# Mutating a nanobody against an HxlR family regulator

The target is an HxlR family transcriptional regulator from Bacteroidota. The site addressed by the nanobody spans several helices and the neighbouring strands and loops.

Target sequence: MATQVKLSSSNAYNLTVLAASCNVNDILKAISPRWKMQILCKISSGTSQFSRLKDLFPTLSDQILGKRLAELVTEELVIKKQVPGTVPLQTSYIATPKGMALMEIMDQLHEWGEKEW

Starting nanobody sequence: EVQLLESGGGEVQPGGSLRLSCAASGFTLSGDPTSWYRQAPGKQREWVSTINPDGVTVYAESVKGRFTISRDNAKNTLYLQMSSLRAEDTAVYYCAKYDYSGSSGSGSFRWYWGQGTLVTVKP

This is the structural model for those sequences.
């Protein structure tokens, strides 16, 4: 006893229009994970190393910090680069122009929230 | 007051080299990320390279291996050494700093740009 729900042509069209006009919700979902924007903020201010970032967020596990950094790199908000000549090999994280632009938007949202919220 | 002043632009033949300078005042280059951007006529401004406070450098793919970003902390001056120049490198080059102070409840973002220096690669 299985039921399939089939969208009508009108419903399929409406969902297409909504998806095209609701991209903001997808962006908000991508930036909302705990610590993610705070980590980007510290990277954009010049904190570039995993150990330094961990010191700034003392309750943040290595696993979660690593996950947030990977997300930031995959989304091109941050570039991951090896520091030549270091032993052990050190990784440096650097904000991209996309990441810097996002931080400007987040600051505007913060300012708006302080005035209106 | 943060100020950035570019210099060193000019005309150069394809395959040639040029070094751009950016004199910074109002902040120390060793304390903040600083970058080069460029804008060709009719195009969007594009990122070229960044140097972080720890000295790590990154480059746009289009310039990797040809351009080198560096700084002189004693002179508080940012450099872009350009070599193997091509016609598509013709642009106005800007140095830039992004300032963020938002860890307290009254932070703000601000871009600081120089006025730019023109680089022309003649065919």
């Amino acid at each position: 006893m299985a039921t399939q729900v089939k969208l009508s042509s009108s419903n399929a069209y409406n969902l297409t229009v909504l998806a095209a006009s609701c991209n903001v919700n997808d962006i908000l979902k991508a930036i909302s994970p705990r610590w993610k924007m705070q980590i980007l903020c510290k990277i954009s201010s010049g904190t570039s190393q995993f150990s330094r970032l961990k010191d700034l967020f003392p309750t943040l596990s290595d696993q979660i910090l690593g996950k947030r950094l990977a997300e930031l790199v995959t989304e091109e908000l941050v570039i991951k680069k090896q520091v030549p000549g270091t032993v052990p090999l050190q990784t440096s994280y650097i904000a991209t122009p996309k990441g810097m632009a996002l931080m400007e938007i987040m600051d505007q949202l913060h300012e708006w929230g302080e005035k209106e919220w | 007051e943060v100020q950035l002043l570019e210099s060193g632009g000019g005309e150069v033949q394809p395959g040639g080299s040029l070094r751009l300078s950016c004199a910074a005042s109002g902040f120390t280059l060793s304390g903040d990320p600083t970058s080069w951007y460029r804008q060709a006529p009719g195009k969007q401004r594009e990122w070229v390279s960044t140097i972080n406070p720890d000295g790590v450098t990154v480059y746009a793919e289009s310039v990797k291996g040809r351009f080198t970003i560096s700084r002189d902390n004693a002179k508080n001056t940012l450099y872009l050494q350009m070599s193997s120049l091509r016609a598509e490198d013709t642009a106005v080059y800007y140095c830039a700093k992004y300032d963020y102070s938002g860890s307290s409840g009254s932070g703000s973002f601000r871009w600081y740009w120089g006025q730019g220096t023109l680089v022309t690669v003649k065919p």

Residues are numbered sequentially along each chain, without an antibody numbering scheme. At the start, the binder's CDR2 lay against the target's strands around Ile94, CDR1 touched Ser45 and Gly46, and CDR3 covered the helix carrying Met100, Met103 and Glu104. All structures and outcomes here come from computer prediction, and none was measured. Each variant was compared with the working design, the best one up to that point.

## Gly105 to Glu

Gly105, in the binder's CDR3, had no stable contact with the target. Mutating it to Glu left predicted affinity about the same, and Gly stayed. The variant could not be placed reliably, so its contacts offered no explanation.

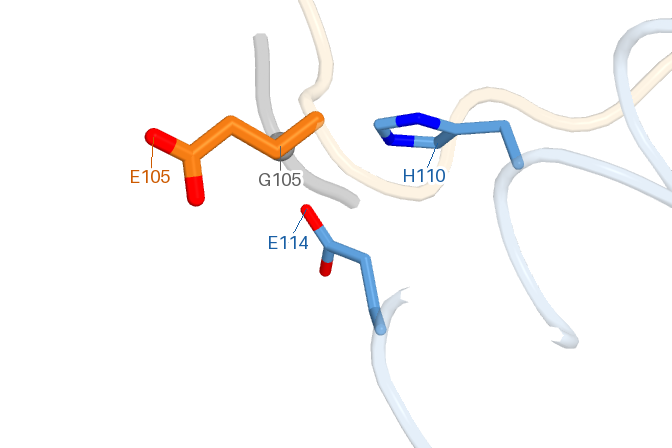
Gly105 to Glu, overlaid on the earlier pose, with the old residue in gray, the new in orange, and target His110 and Glu114 in blue. Only one of the repeated predictions is pictured each time, with dashes for its possible hydrogen bonds; a bond that most other predictions lack is treated as absent in the text.

## Trp111 to Tyr

Trp111 in CDR3 rested against target Met100 and Glu104. Tyr came out level in the prediction and was not adopted. The smaller ring lost Met100 but hydrogen-bonded to Glu104, perhaps an even trade.

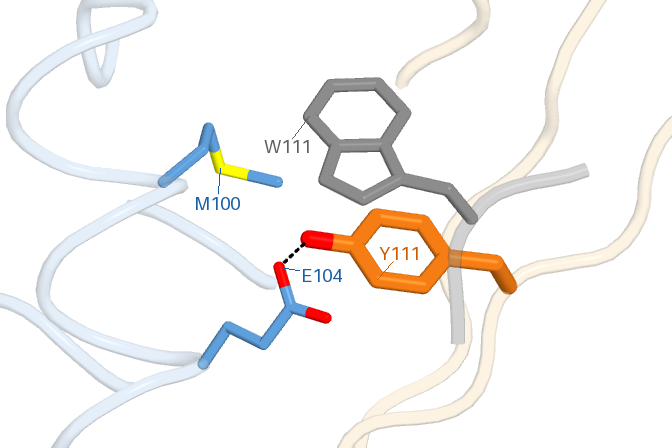
Trp111 to Tyr, with target Met100 and Glu104.

## Pro53 to Tyr

Pro53 in CDR2 sat against the target's loop residue Gly46. The Tyr variant was inferior by the score and was dropped. Its pose was uncertain, but a compact, rigid proline may fit this spot better than a bulky aromatic ring.

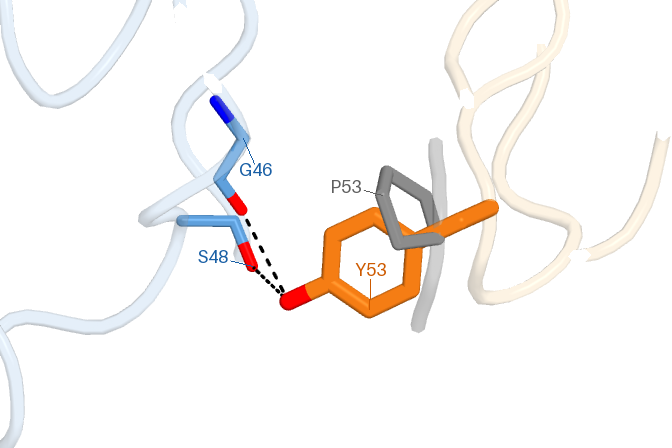
Pro53 to Tyr, with target Gly46 and Ser48.

## Asn52 to Tyr and Tyr98 to Val

Asn52 in CDR2 touched target Ile94, while Tyr98 in CDR3 covered Met100 and Met103. Mutating them to Tyr and Val, respectively, decreased predicted affinity, and neither change was kept. No dependable pose emerged, and the loss could not be assigned to either mutation.

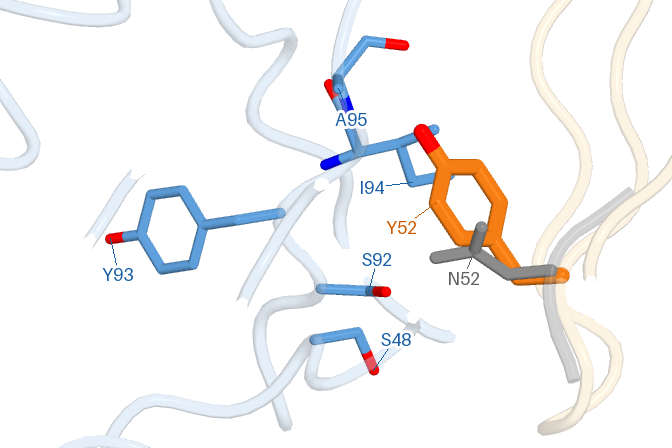
Asn52 to Tyr, overlaid on the earlier pose, with target Ser48, Ser92, Tyr93, Ile94 and Ala95.

## Tyr98 to Asp and Ser104 to Arg

This variant replaced the same Tyr98 with Asp and put Arg at CDR3's Ser104, which had no lasting target contact. The pair was expected to hurt and was discarded. A charge beside the target's methionines could be costly, though the pose was unresolved and neither mutation was tried alone.

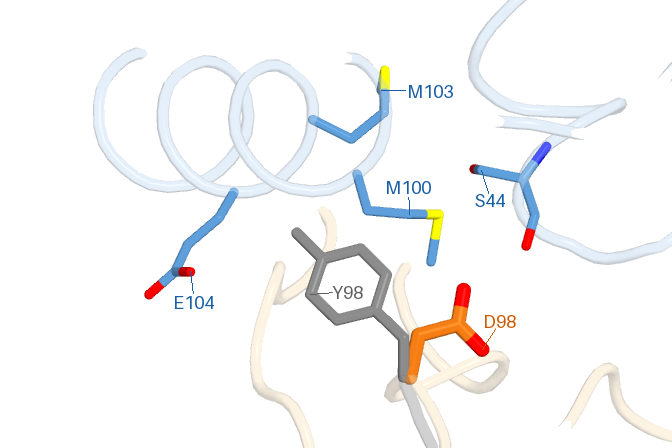
Tyr98 to Asp, overlaid on the earlier pose, with target Ser44, Met100, Met103 and Glu104.

## Asn52 to Leu

Binder Asn52, next to target Ile94, was now mutated alone, to Leu. The variant came out behind in the prediction, so Asn remained. There was no trustworthy pose, but since the two side chains are similar in size, the polar amide probably mattered.

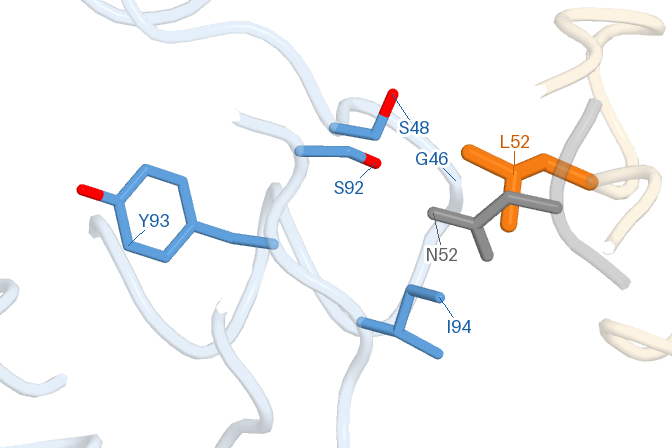
Asn52 to Leu, with target Gly46, Ser48, Ser92, Tyr93 and Ile94.

## Asp99 to Leu

Asp99 in CDR3 made no consistent contact with the target. With Leu in its place, predicted affinity increased, and this became the working design. Leu99 did not engage the target either, but binder Trp111 gained a hydrogen bond to target Glu104. The effect was presumably indirect, perhaps through the shape of the loop.

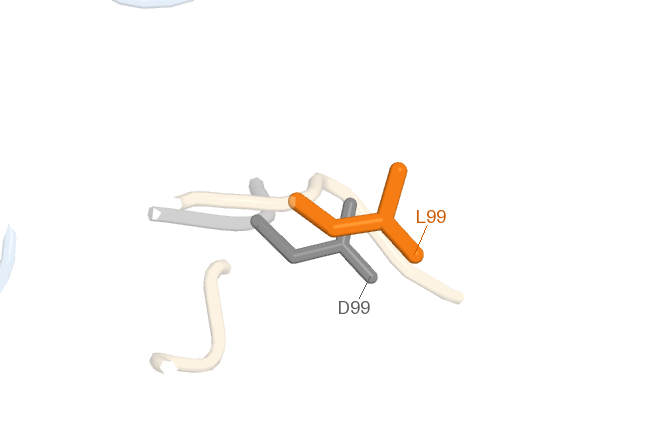
Asp99 to Leu, with no target residue near enough to show.

## Trp111 to Met

Binder Trp111 now touched target Met100 and Glu104 and hydrogen-bonded to the latter. Met made no appreciable difference to the prediction, and Trp was retained. Met111 only grazed Glu104, suggesting that the large ring was dispensable.

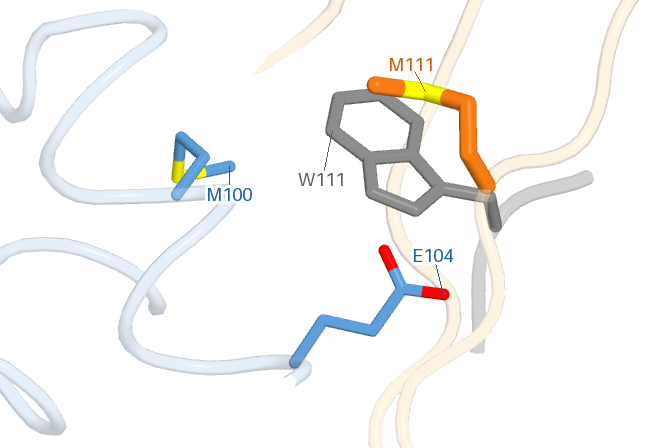
Trp111 to Met, with target Met100 and Glu104.

## Gly31 to Thr

Gly31 in CDR1 brushed target Ser45. The Thr variant roughly tied with the working design and was set aside. Thr31 found no stable partner, and a contact gained between binder Phe109 and target Met103 brought no evident benefit.

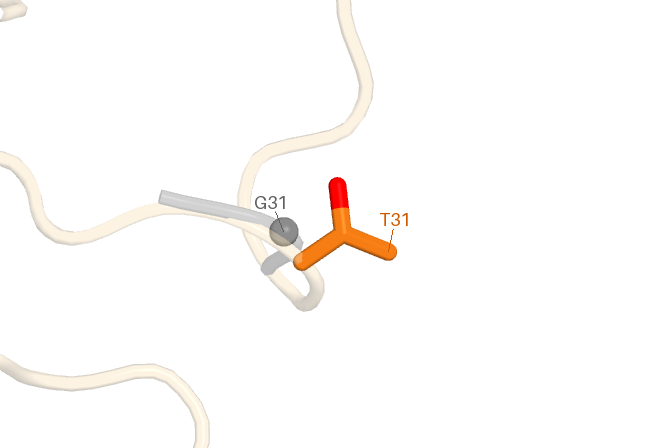
Gly31 to Thr, with no target residue near enough to show.

## Ser108 to Gly

Ser108 in CDR3 lightly touched target Asp107. Predicted affinity held steady with Gly, which was not carried forward. The faint contact persisted, while binder Tyr98 lost its contact with target Met103. The serine hydroxyl seemed to contribute little.

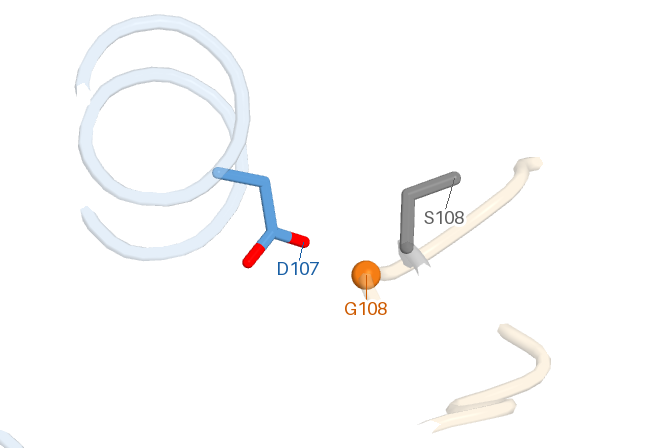
Ser108 to Gly, with target Asp107.

## Ser106 to Gly

Ser106 in CDR3 just reached target Glu114. Mutation to Gly was neutral by the score, and Ser stayed. That contact disappeared, as did one between binder Tyr98 and target Ser44, so both were probably minor.

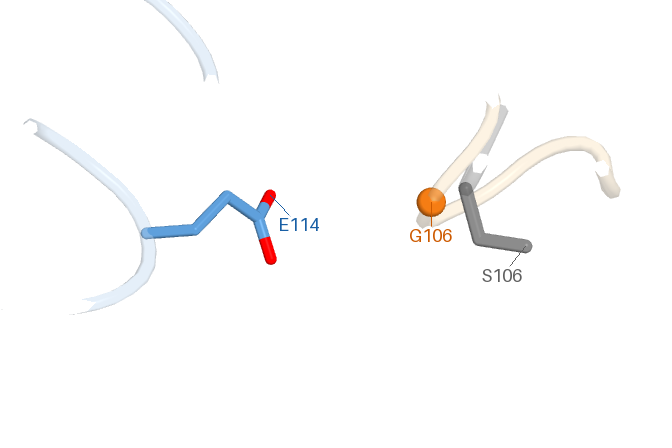
Ser106 to Gly, with target Glu114.

## Ser108 to Tyr

Binder Ser108, at the edge of target Asp107, was next enlarged to Tyr. The prediction hardly moved, and the working design stood. Tyr also merely skimmed Asp107, suggesting that side-chain size mattered little here.

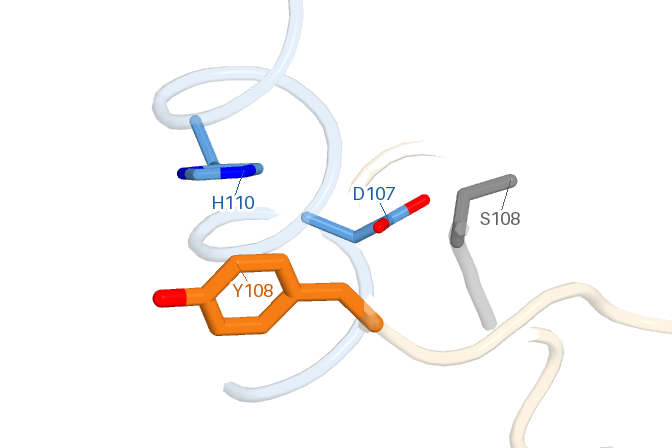
Ser108 to Tyr, with target Asp107 and His110.

## Val58 to Leu and Tyr98 to Phe

Val58 in CDR2, which touched target Ile94, became Leu, and binder Tyr98, which lay on target Ser44, Met100 and Met103, became Phe. The variant was superior by the score, and both mutations joined Leu99 in the working design.

Leu58 reached target Ile79 as well as Ile94, and Phe98 kept the ring's existing partners. Binder Phe109 picked up target Met103, while Trp111 lost its hydrogen bond to Glu104. Both mutations plausibly suited their hydrophobic surroundings, but their contributions could not be separated.

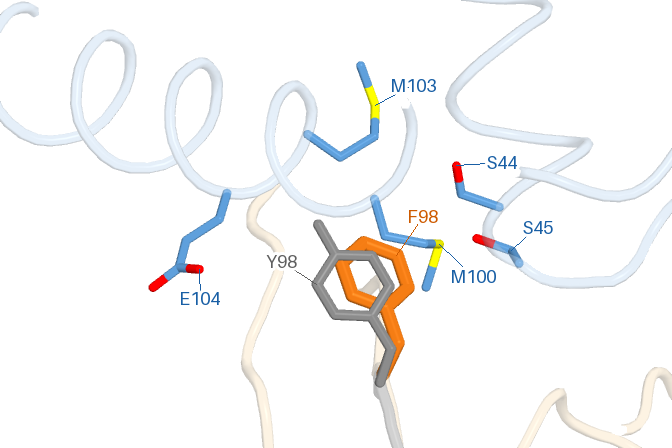
Tyr98 to Phe, with target Ser44, Ser45, Met100, Met103 and Glu104.

## Pro33 to Gln

Pro33 in CDR1 leaned on target Ser45 and Gly46. With Gln there, the variant came out far ahead in the prediction and became the working design.

Gln33 reached target Ala95 and hydrogen-bonded to its backbone. In CDR2, Thr50 met target Ile94, and Asn52 formed hydrogen bonds to Ser92 and the backbone of Tyr93, although CDR3's Phe109 let go of Met103. Unlike proline, glutamine has a long side chain that can pair with exposed backbone, and this anchor may have seated CDR2 more closely on the strand.

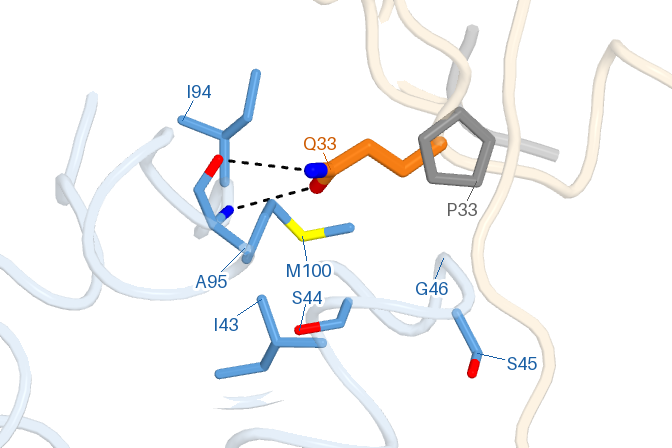
Pro33 to Gln, with target Ser44, Ser45, Gly46, Ile94 and Ala95.

## Trp111 to Met, revisited

Binder Trp111 still lay against target Met100 and Glu104, now without its hydrogen bond, when Met was tried again. This time the mutation was expected to help, and it was kept.

Met111 packed against Glu104 alone, and neighbouring binder Arg110 formed a salt bridge with target Glu111. The slimmer, flexible side chain may have let CDR3 adjust. Because the same mutation had been neutral earlier, its benefit apparently depended on the intervening changes.

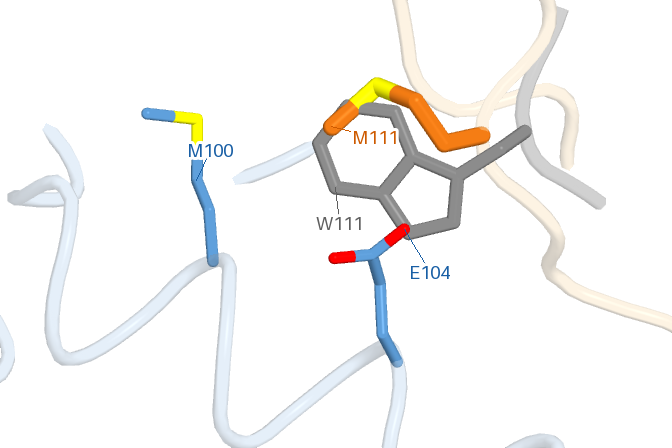
Trp111 to Met, with target Met100 and Glu104.

## Gln33 to Ala and Gly107 to Val

Binder Gln33 touched target Ser44 and hydrogen-bonded to Ala95, while the backbone of CDR3's Gly107 hydrogen-bonded to target His110. Mutating them to Ala and Val, respectively, decreased predicted affinity, and both changes were rejected.

Ala33 made a backbone hydrogen bond with target Ser45 instead, and Val107 scarcely reached His110. In CDR2, Thr57 gained a backbone hydrogen bond to target Lys81, but Asn52 lost its bond to Ser92 and Asp54 its bond to Gln49. Loss of the glutamine anchor would fit this result, though Val107 may share the blame.

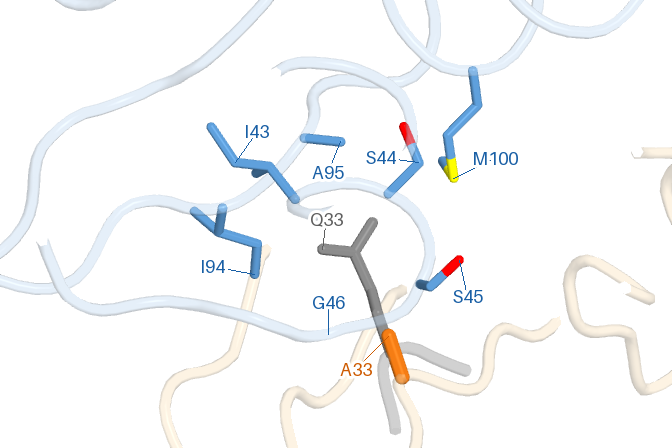
Gln33 to Ala, with target Ser44, Ser45, Gly46, Ile94 and Ala95.

## The resulting design

The best design combined Pro33 to Gln, Val58 to Leu, Tyr98 to Phe, Asp99 to Leu and Trp111 to Met. It was far superior to the start by the score, and its interface was predicted with confidence.

Final sequence: EVQLLESGGGEVQPGGSLRLSCAASGFTLSGDQTSWYRQAPGKQREWVSTINPDGVTLYAESVKGRFTISRDNAKNTLYLQMSSLRAEDTAVYYCAKFLYSGSSGSGSFRMYWGQGTLVTVKP

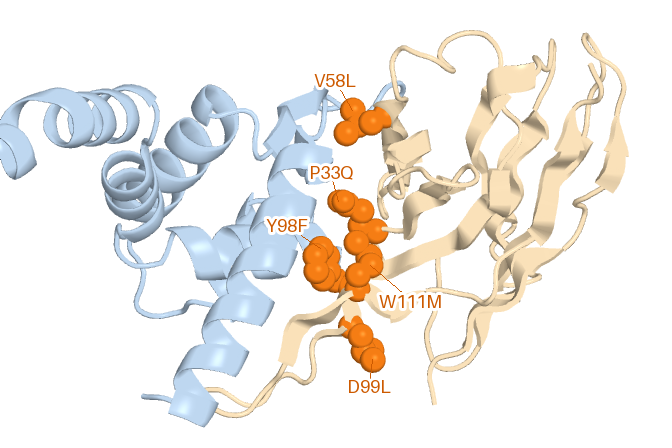
The final complex, with the target in pale blue, the binder in pale orange and the mutated side chains as orange spheres.

## What this target wants from a binder

Along the target's strand from Ser92 to Ala95, the predictions favored hydrogen-bonding side chains: binder Gln33, Asn52 and Asp54. Hydrophobic packing flanked them, with binder Leu58 on target Ile79 and Ile94, and an aromatic ring at binder position 98 on Met100 and Met103. Further along that helix, the preferred design placed binder Phe109 against target Met106 and Asp107, and Arg110 opposite Glu111. In the binder, Leu was favored over Asp at 99, and Met over Trp at 111 once the other mutations were present.

The predictions argued against Tyr at binder position 53 and Leu at 52. Evidence against Tyr52, Val98, Asp98, Ala33 and Val107 was less direct, since each appeared only in a pair. The mutations tried at the peripheral positions 31, 105, 106 and 108 offered no predicted gain.